# A minibinder against a nucleotidyltransferase domain protein

The starting design is a 65-residue minibinder against a polymerase beta nucleotidyltransferase domain-containing protein from unclassified Elusimicrobiota. All structures and binding outcomes here are computed, not measured.

Target sequence: MAKRQVSPREVIYRYVRLLEKKIHVDQVILFGSTSMEKIGVNSDIDLVVLSNDFKKMNFLKRLEFLSCTRGRKCISVAMDIIGYTKEEFSRLSKESMILSEVKRNGQVVWSR

Starting design: SRARLERELAIAEEAAEDFREYLKERGRPRAEAADVELIRLYLKGGGVSPASERALVRAIVRELN

Modelled complex:
Amino acid sequence: MAKRQVSPREVIYRYVRLLEKKIHVDQVILFGSTSMEKIGVNSDIDLVVLSNDFKKMNFLKRLEFLSCTRGRKCISVAMDIIGYTKEEFSRLSKESMILSEVKRNGQVVWSR
Amino acid sequence: SRARLERELAIAEEAAEDFREYLKERGRPRAEAADVELIRLYLKGGGVSPASERALVRAIVRELN
């Protein structure tokens, strides 16, 4: 019997539901869609989570929060998830080539 | 350019300060592999170029340890 694979969108929706228990998620952008399937390889930014609730967390706290929300273990080497407020992302995308590319070529997979 | 280098160095200095406090708050004396990955993400998320990322991660880890 063929094994059913969970799509990247289904994985992201489950993740957003977990996040929404703790923060108001404004938008999630998928970048490098194949990164969800890489194992043991450090890659570019895989997901960008936009939330104005991040105003209350310094950048390191956001990285820890986003990593730990995925499951019981805080360690993950398969996916780079980074959080910004909407204002920060707009500003940084004008200053960073990587973030500019995320804004232009990223796939909005969740929007409130 | 000089402006980009200065910005990247400022981000790295900020990372070193934040991670020093992070480790201290958790009673850990040294950066471990998971911390190194967080440092990398910190720099990338701040806009540090791929060309500078590895060198700056190494420098931060050396300073923390």
């Amino acid at each position: 019997m063929a094994k059913r694979q969970v799509s990247p969108r289904e994985v992201i929706y489950r993740y957003v539901r977990l996040l929404e228990k703790k923060i108001h998620v404004d938008q999630v952008i998928l970048f490098g869609s194949t990164s969800m399937e890489k194992i043991g390889v450090n890659s570019d930014i895989d997901l960008v989570v936009l939330s104005n609730d991040f105003k209350k967390m310094n950048f390191l706290k956001r990285l820890e929060f986003l990593s730990c929300t995925r499951g019981r273990k805080c360690i993950s080497v398969a996916m780079d998830i980074i959080g910004y407020t909407k204002e920060e992302f707009s500003r940084l995308s004008k200053e960073s080539m990587i973030l500019s590319e995320v804004k232009r070529n990223g796939q909005v997979v969740w929007s409130r | 350019s000089r402006a980009r280098l200065e910005r990247e160095l400022a981000i790295a200095e900020e990372a070193a300060e934040d991670f020093r406090e992070y480790l201290k708050e958790r009673g850990r004396p040294r950066a471990e592999a998971a911390d190194v990955e967080l440092i990398r993400l910190y720099l990338k998320g701040g806009g540090v170029s791929p060309a500078s990322e590895r060198a700056l991660v190494r420098a931060i880890v050396r300073e923390l340890n």

The binder rests on the target with two helices. From helix 1, F19 and Y22 lie against target L60, while Y22 hydrogen-bonds to target E64 and R26 forms a salt bridge with it. From helix 2, L38 and L41 meet target L63, L41 also reaches target D80 and I82, and Y42 covers target F59 and L60.

Beside this hydrophobic patch, binder R40 pairs with target D80, and binder K44 with target D44 and D80. The backbone of binder G45 hydrogen-bonds to target Y84. Each candidate is made from, and compared with, the best design so far, called the working design.

## The start of helix 1

The binder with A3->S is predicted to match the working design. Neither alanine nor the more polar serine keeps a contact with the target, which probably explains the tolerance. A3 stays.

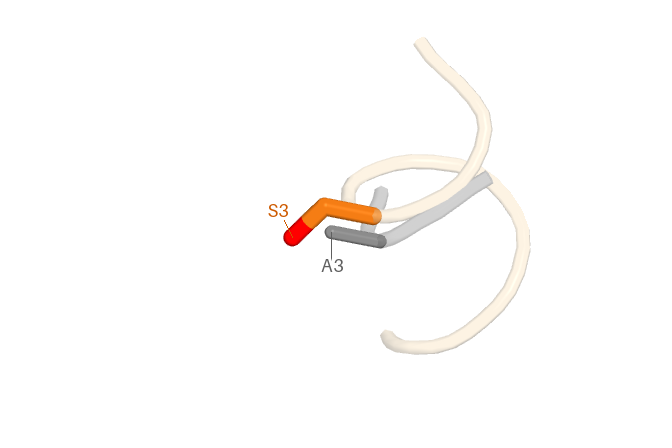
A3->S, with the old side chain gray and the new one orange; target residues, blue in other close-ups, are too distant to be drawn. Dashes in these pictures mark polar contacts in a single prediction; the text counts only contacts that most of the models share.

## Helix 2 and the following loop

Predicted affinity after G45->M is sharply reduced. Glycine sits close enough to bond its backbone to target Y84, whereas the methionine variant cannot be placed reliably on the target. There may be no room for a large side chain here, and G45 stays.

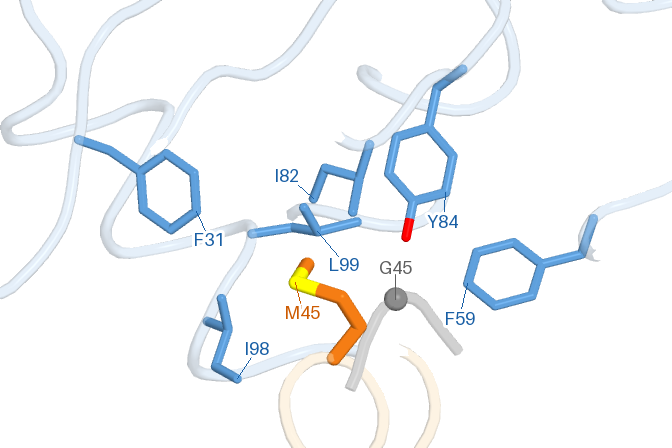
G45->M, with target F31, F59, I82, Y84, I98 and L99.

Relative to the working design, L41->F makes a poorer predicted binder. Leucine fits against target L63, D80 and I82, but with phenylalanine the binding arrangement is uncertain. A rigid ring may suit this space less well than an aliphatic chain, and leucine is retained.

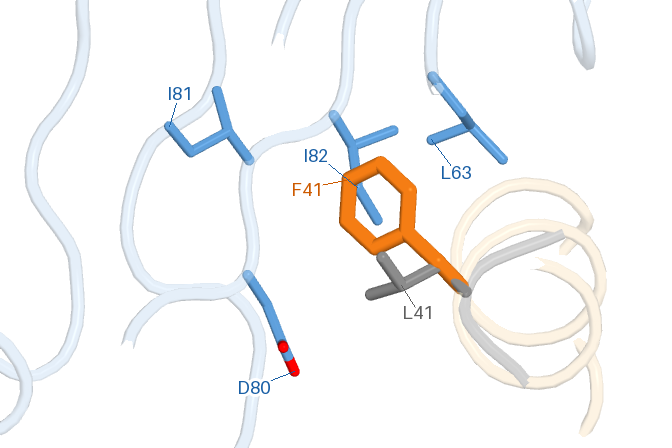
L41->F laid onto the earlier design's pose, with target L63, D80, I81 and I82.

As a variant of the working design, G45->I is expected to bind far more weakly. The complex becomes too uncertain to show whether the bond to target Y84 survives. Isoleucine branches right beside the backbone and plausibly crowds this close approach, so glycine stays.

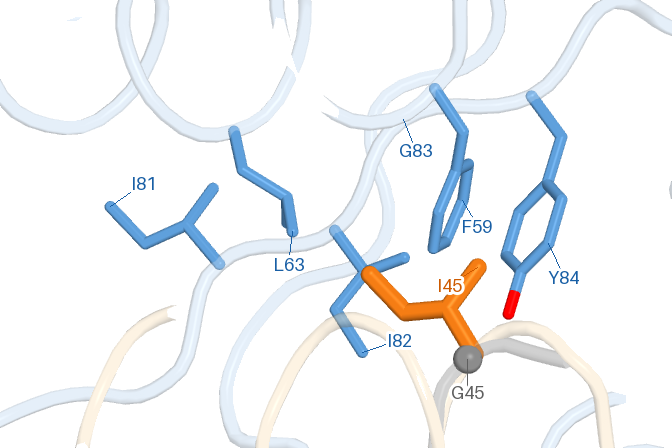
G45->I laid onto the earlier design's pose, with target F59, L63 and I81 through Y84.

The binder with K44->T performs about as well as the working design in the prediction. Threonine keeps lysine's packing against target I45, but loses its salt bridges to target D44 and D80 and its hydrogen bond to the target S43 backbone. Those polar contacts appear dispensable in this candidate, but with no gain, K44 stays.

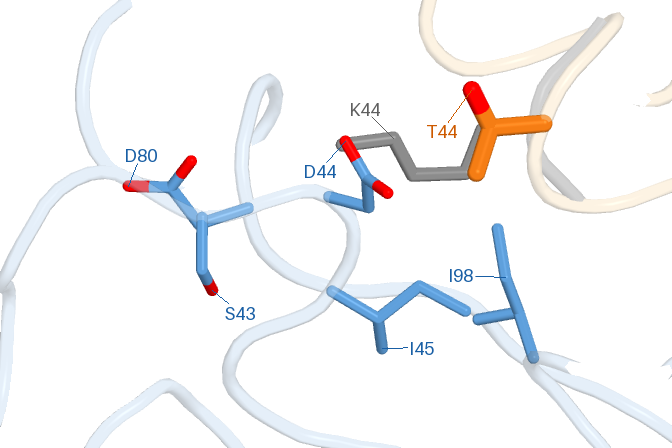
K44->T, with target S43, D44, I45, D80 and I98.

Computed affinity drops after G47->P. This loop glycine only grazes target S96, and the proline variant has no dependable placement. Proline may restrict the backbone shape needed just after helix 2, and it is set aside.

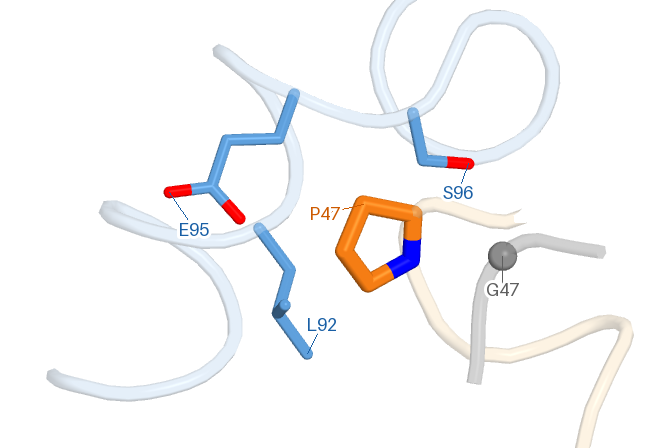
G47->P, with target L92, E95 and S96.

Compared with the working design, L38->S gives a much poorer binder in the model. Leucine rests against target L63, while the serine variant's contacts cannot be read with confidence. A short polar side chain probably leaves that surface uncovered and may also weaken the helix. L38 remains.

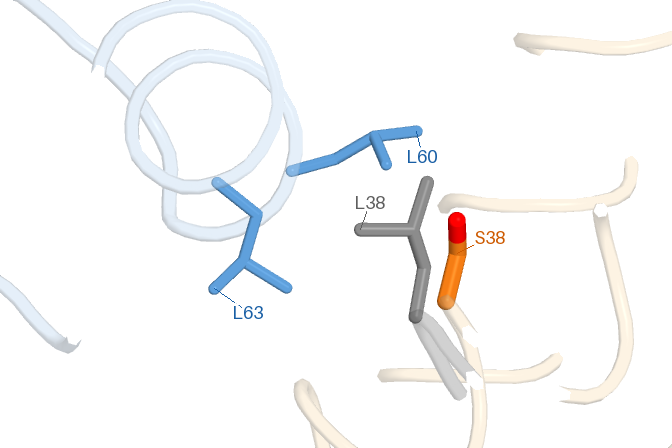
L38->S, with target L60 and L63.

The G45->R variant is predicted to be a far weaker binder. The arrangement that bonds the glycine backbone to target Y84 gives way to an uncertain one. Flexible, branched and charged replacements all fare badly, which points to size as the problem, and glycine is kept.

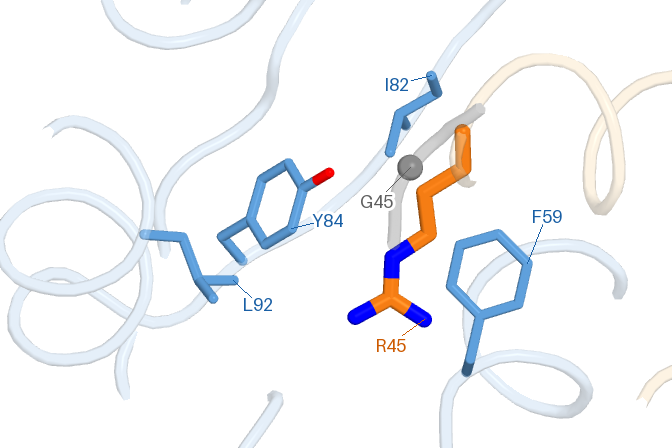
G45->R, with target F59, I82, Y84 and L92.

The binder with L38->K is computed to be on a par with the working design. Leucine's packing against target L63 becomes light contact with target L60, L63 and E64. Lysine's long hydrocarbon stem may supply some of the cover that serine cannot. The working design keeps leucine.

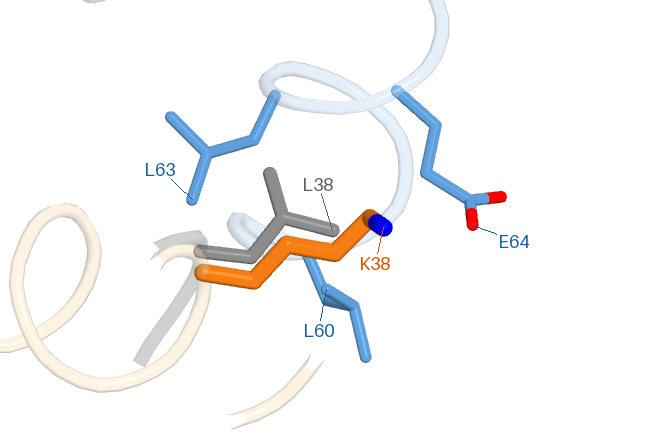
L38->K, with target L60, L63 and E64.

Modelled affinity after R40->M is essentially unchanged. The salt bridge to target D80 disappears and methionine makes no lasting contact in its place, suggesting that the bridge adds little overall. The substitution is not adopted.

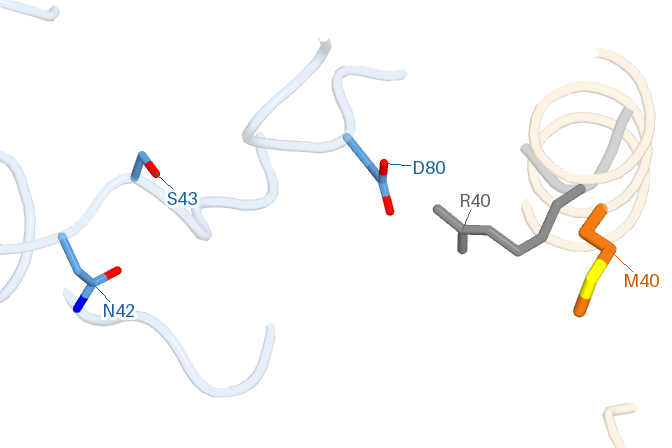
R40->M, with target N42, S43 and D80.

Relative to the working design, R40->T yields an equivalent predicted binder. Threonine also gives up target D80 without finding another partner, again suggesting that the charge is optional. The starting sequence remains the working design.

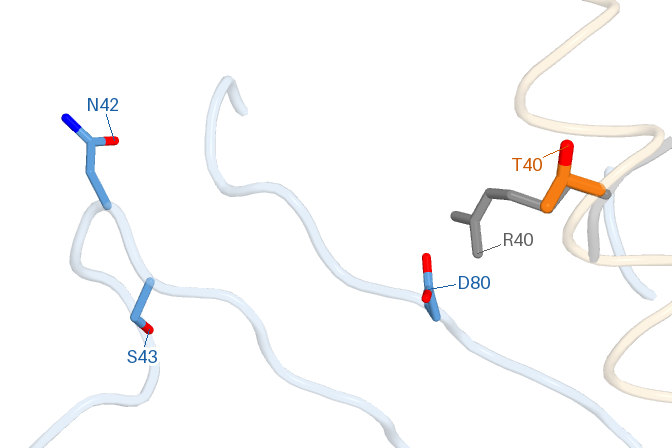
R40->T, with target N42, S43 and D80.

## Helix 1 near target E95

As a variant of the working design, R7->K is predicted to be a stronger binder. Both side chains are positive and both only brush target E95, so the contacts do not explain the gain. K7 is carried forward.

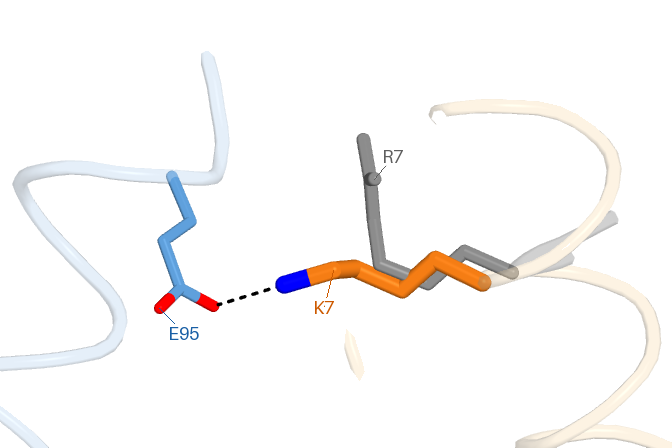
R7->K, with target E95.

## Helix 2 across the acidic and hydrophobic patches

The binder with K44->Q is expected to underperform the working design by a wide margin. Lysine here forms a salt bridge with target D80, hydrogen-bonds to the target D44 backbone and lies against target D44 and I45. The glutamine variant has no reliable placement. Lost charge alone is an unconvincing explanation, since neutral threonine is tolerated in the starting design. K44 stays.

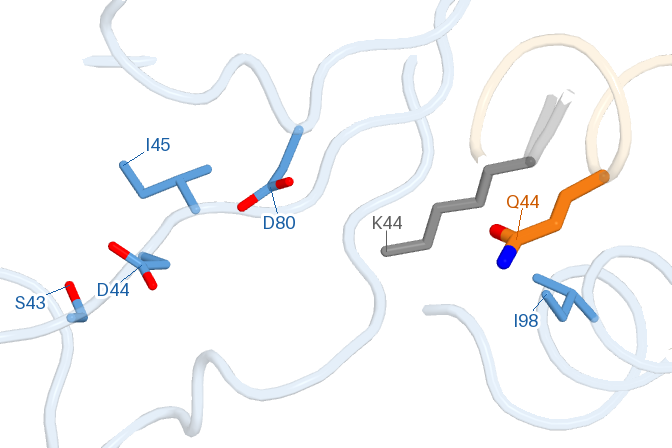
K44->Q, with target S43, D44, I45, D80 and I98.

Predicted affinity improves after G46->R. Glycine, at the end of helix 2, hardly reaches target F59, whereas arginine packs against it. Arginine's long chain and flat, charged tip suit an aromatic ring, and it also favors a helix more than glycine does; either effect could contribute. R46 joins K7 in the working design.

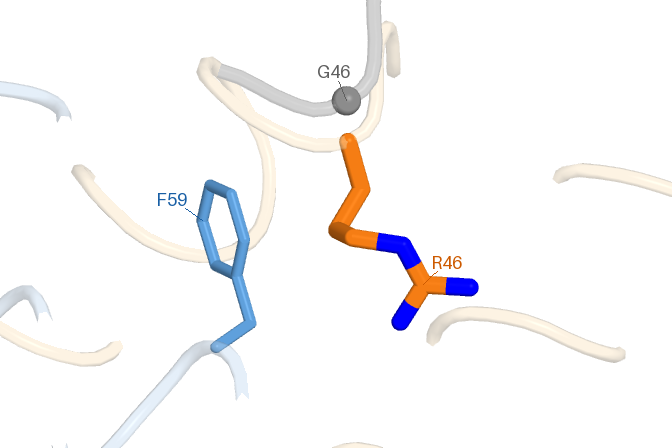
G46->R, with target F59.

Against this working design, L41->R makes an equivalent binder in the prediction. Leucine's packing against target L63 and D80 is exchanged for a salt bridge to D80, and binder D18 gains contact with target N58. The gains may roughly offset the loss, and L41 stays.

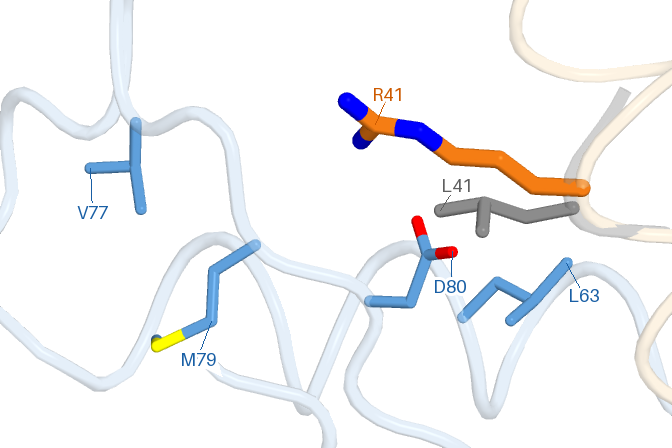
L41->R, with target L63, V77, M79 and D80.

The R40->I variant is computed to be a stronger binder. It loses the salt bridge to target D80 and isoleucine holds no target contact, while binder D18 comes to rest against target N58. The cause is unclear: methionine and threonine shed the same bridge without benefit, though in the starting design, and the D18 contact also appears with L41->R. An indirect shift in how the binder sits is possible. I40 is carried forward.

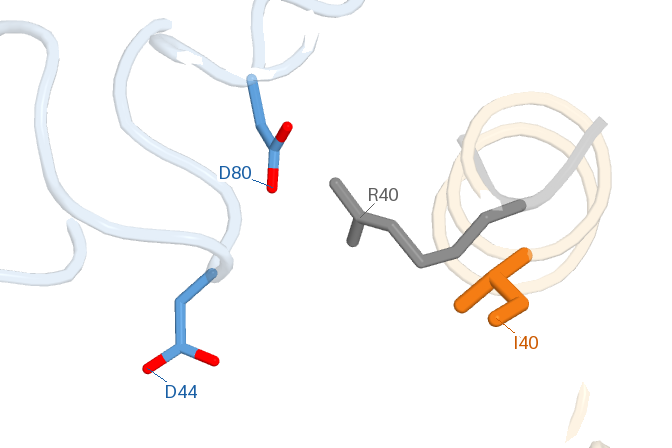
R40->I, with target D44 and D80.

The binder with L38->Y is predicted to underperform the working design. Leucine now contacts target L60 and L63, whereas tyrosine lies against target S67 and V77 and hydrogen-bonds to S67. Binder D18 also loses target N58. The new contacts apparently do not repay the lost packing, and L38 stays.

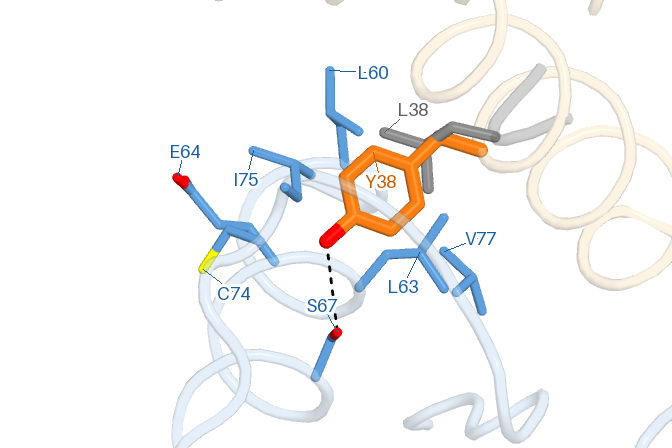
L38->Y, with target L60, L63, E64, S67, C74, I75 and V77.

## The whole interface

The best design combines R7->K/R40->I/G46->R. It is predicted to bind far better than the start, with a confidently modelled interface.

Final design: SRARLEKELAIAEEAAEDFREYLKERGRPRAEAADVELIILYLKGRGVSPASERALVRAIVRELN

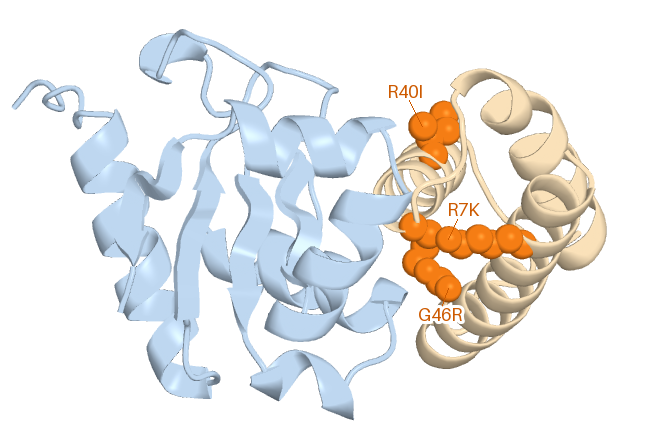
The final complex, with the target pale blue, the binder pale orange and the side chains from R7->K/R40->I/G46->R as orange spheres.

The predictions favor a binder that covers target F59, L60, L63 and I82 with hydrophobic side chains, here F19, Y22, L38, L41 and Y42. Around this core, binder K7, E25 and R26 form salt bridges with target E95, K61 and E64 respectively, and binder D18 rests against target N58 and L60. The roles of binder D18, F19, Y22, E25, R26 and Y42 are read from the structure alone.

Leucine suits binder positions 38 and 41. Long, flexible replacements are tolerated (lysine at 38, arginine at 41), but the aromatic rings tried there are disfavored, as is serine at 38. The predictions strongly favor glycine at binder position 45, next to target Y84, while neighboring position 46 benefits from arginine against target F59. Proline is best avoided at 47.

At the binder's edges, the predictions prefer lysine to arginine at 7, and isoleucine at 40, where a salt bridge is unnecessary. Position 44 accepts lysine or threonine but not glutamine, although K44 is not among the final design's steady contacts. Overall, they favor preserving the hydrophobic fit and the close backbone approach of helix 2 over keeping every charge pair.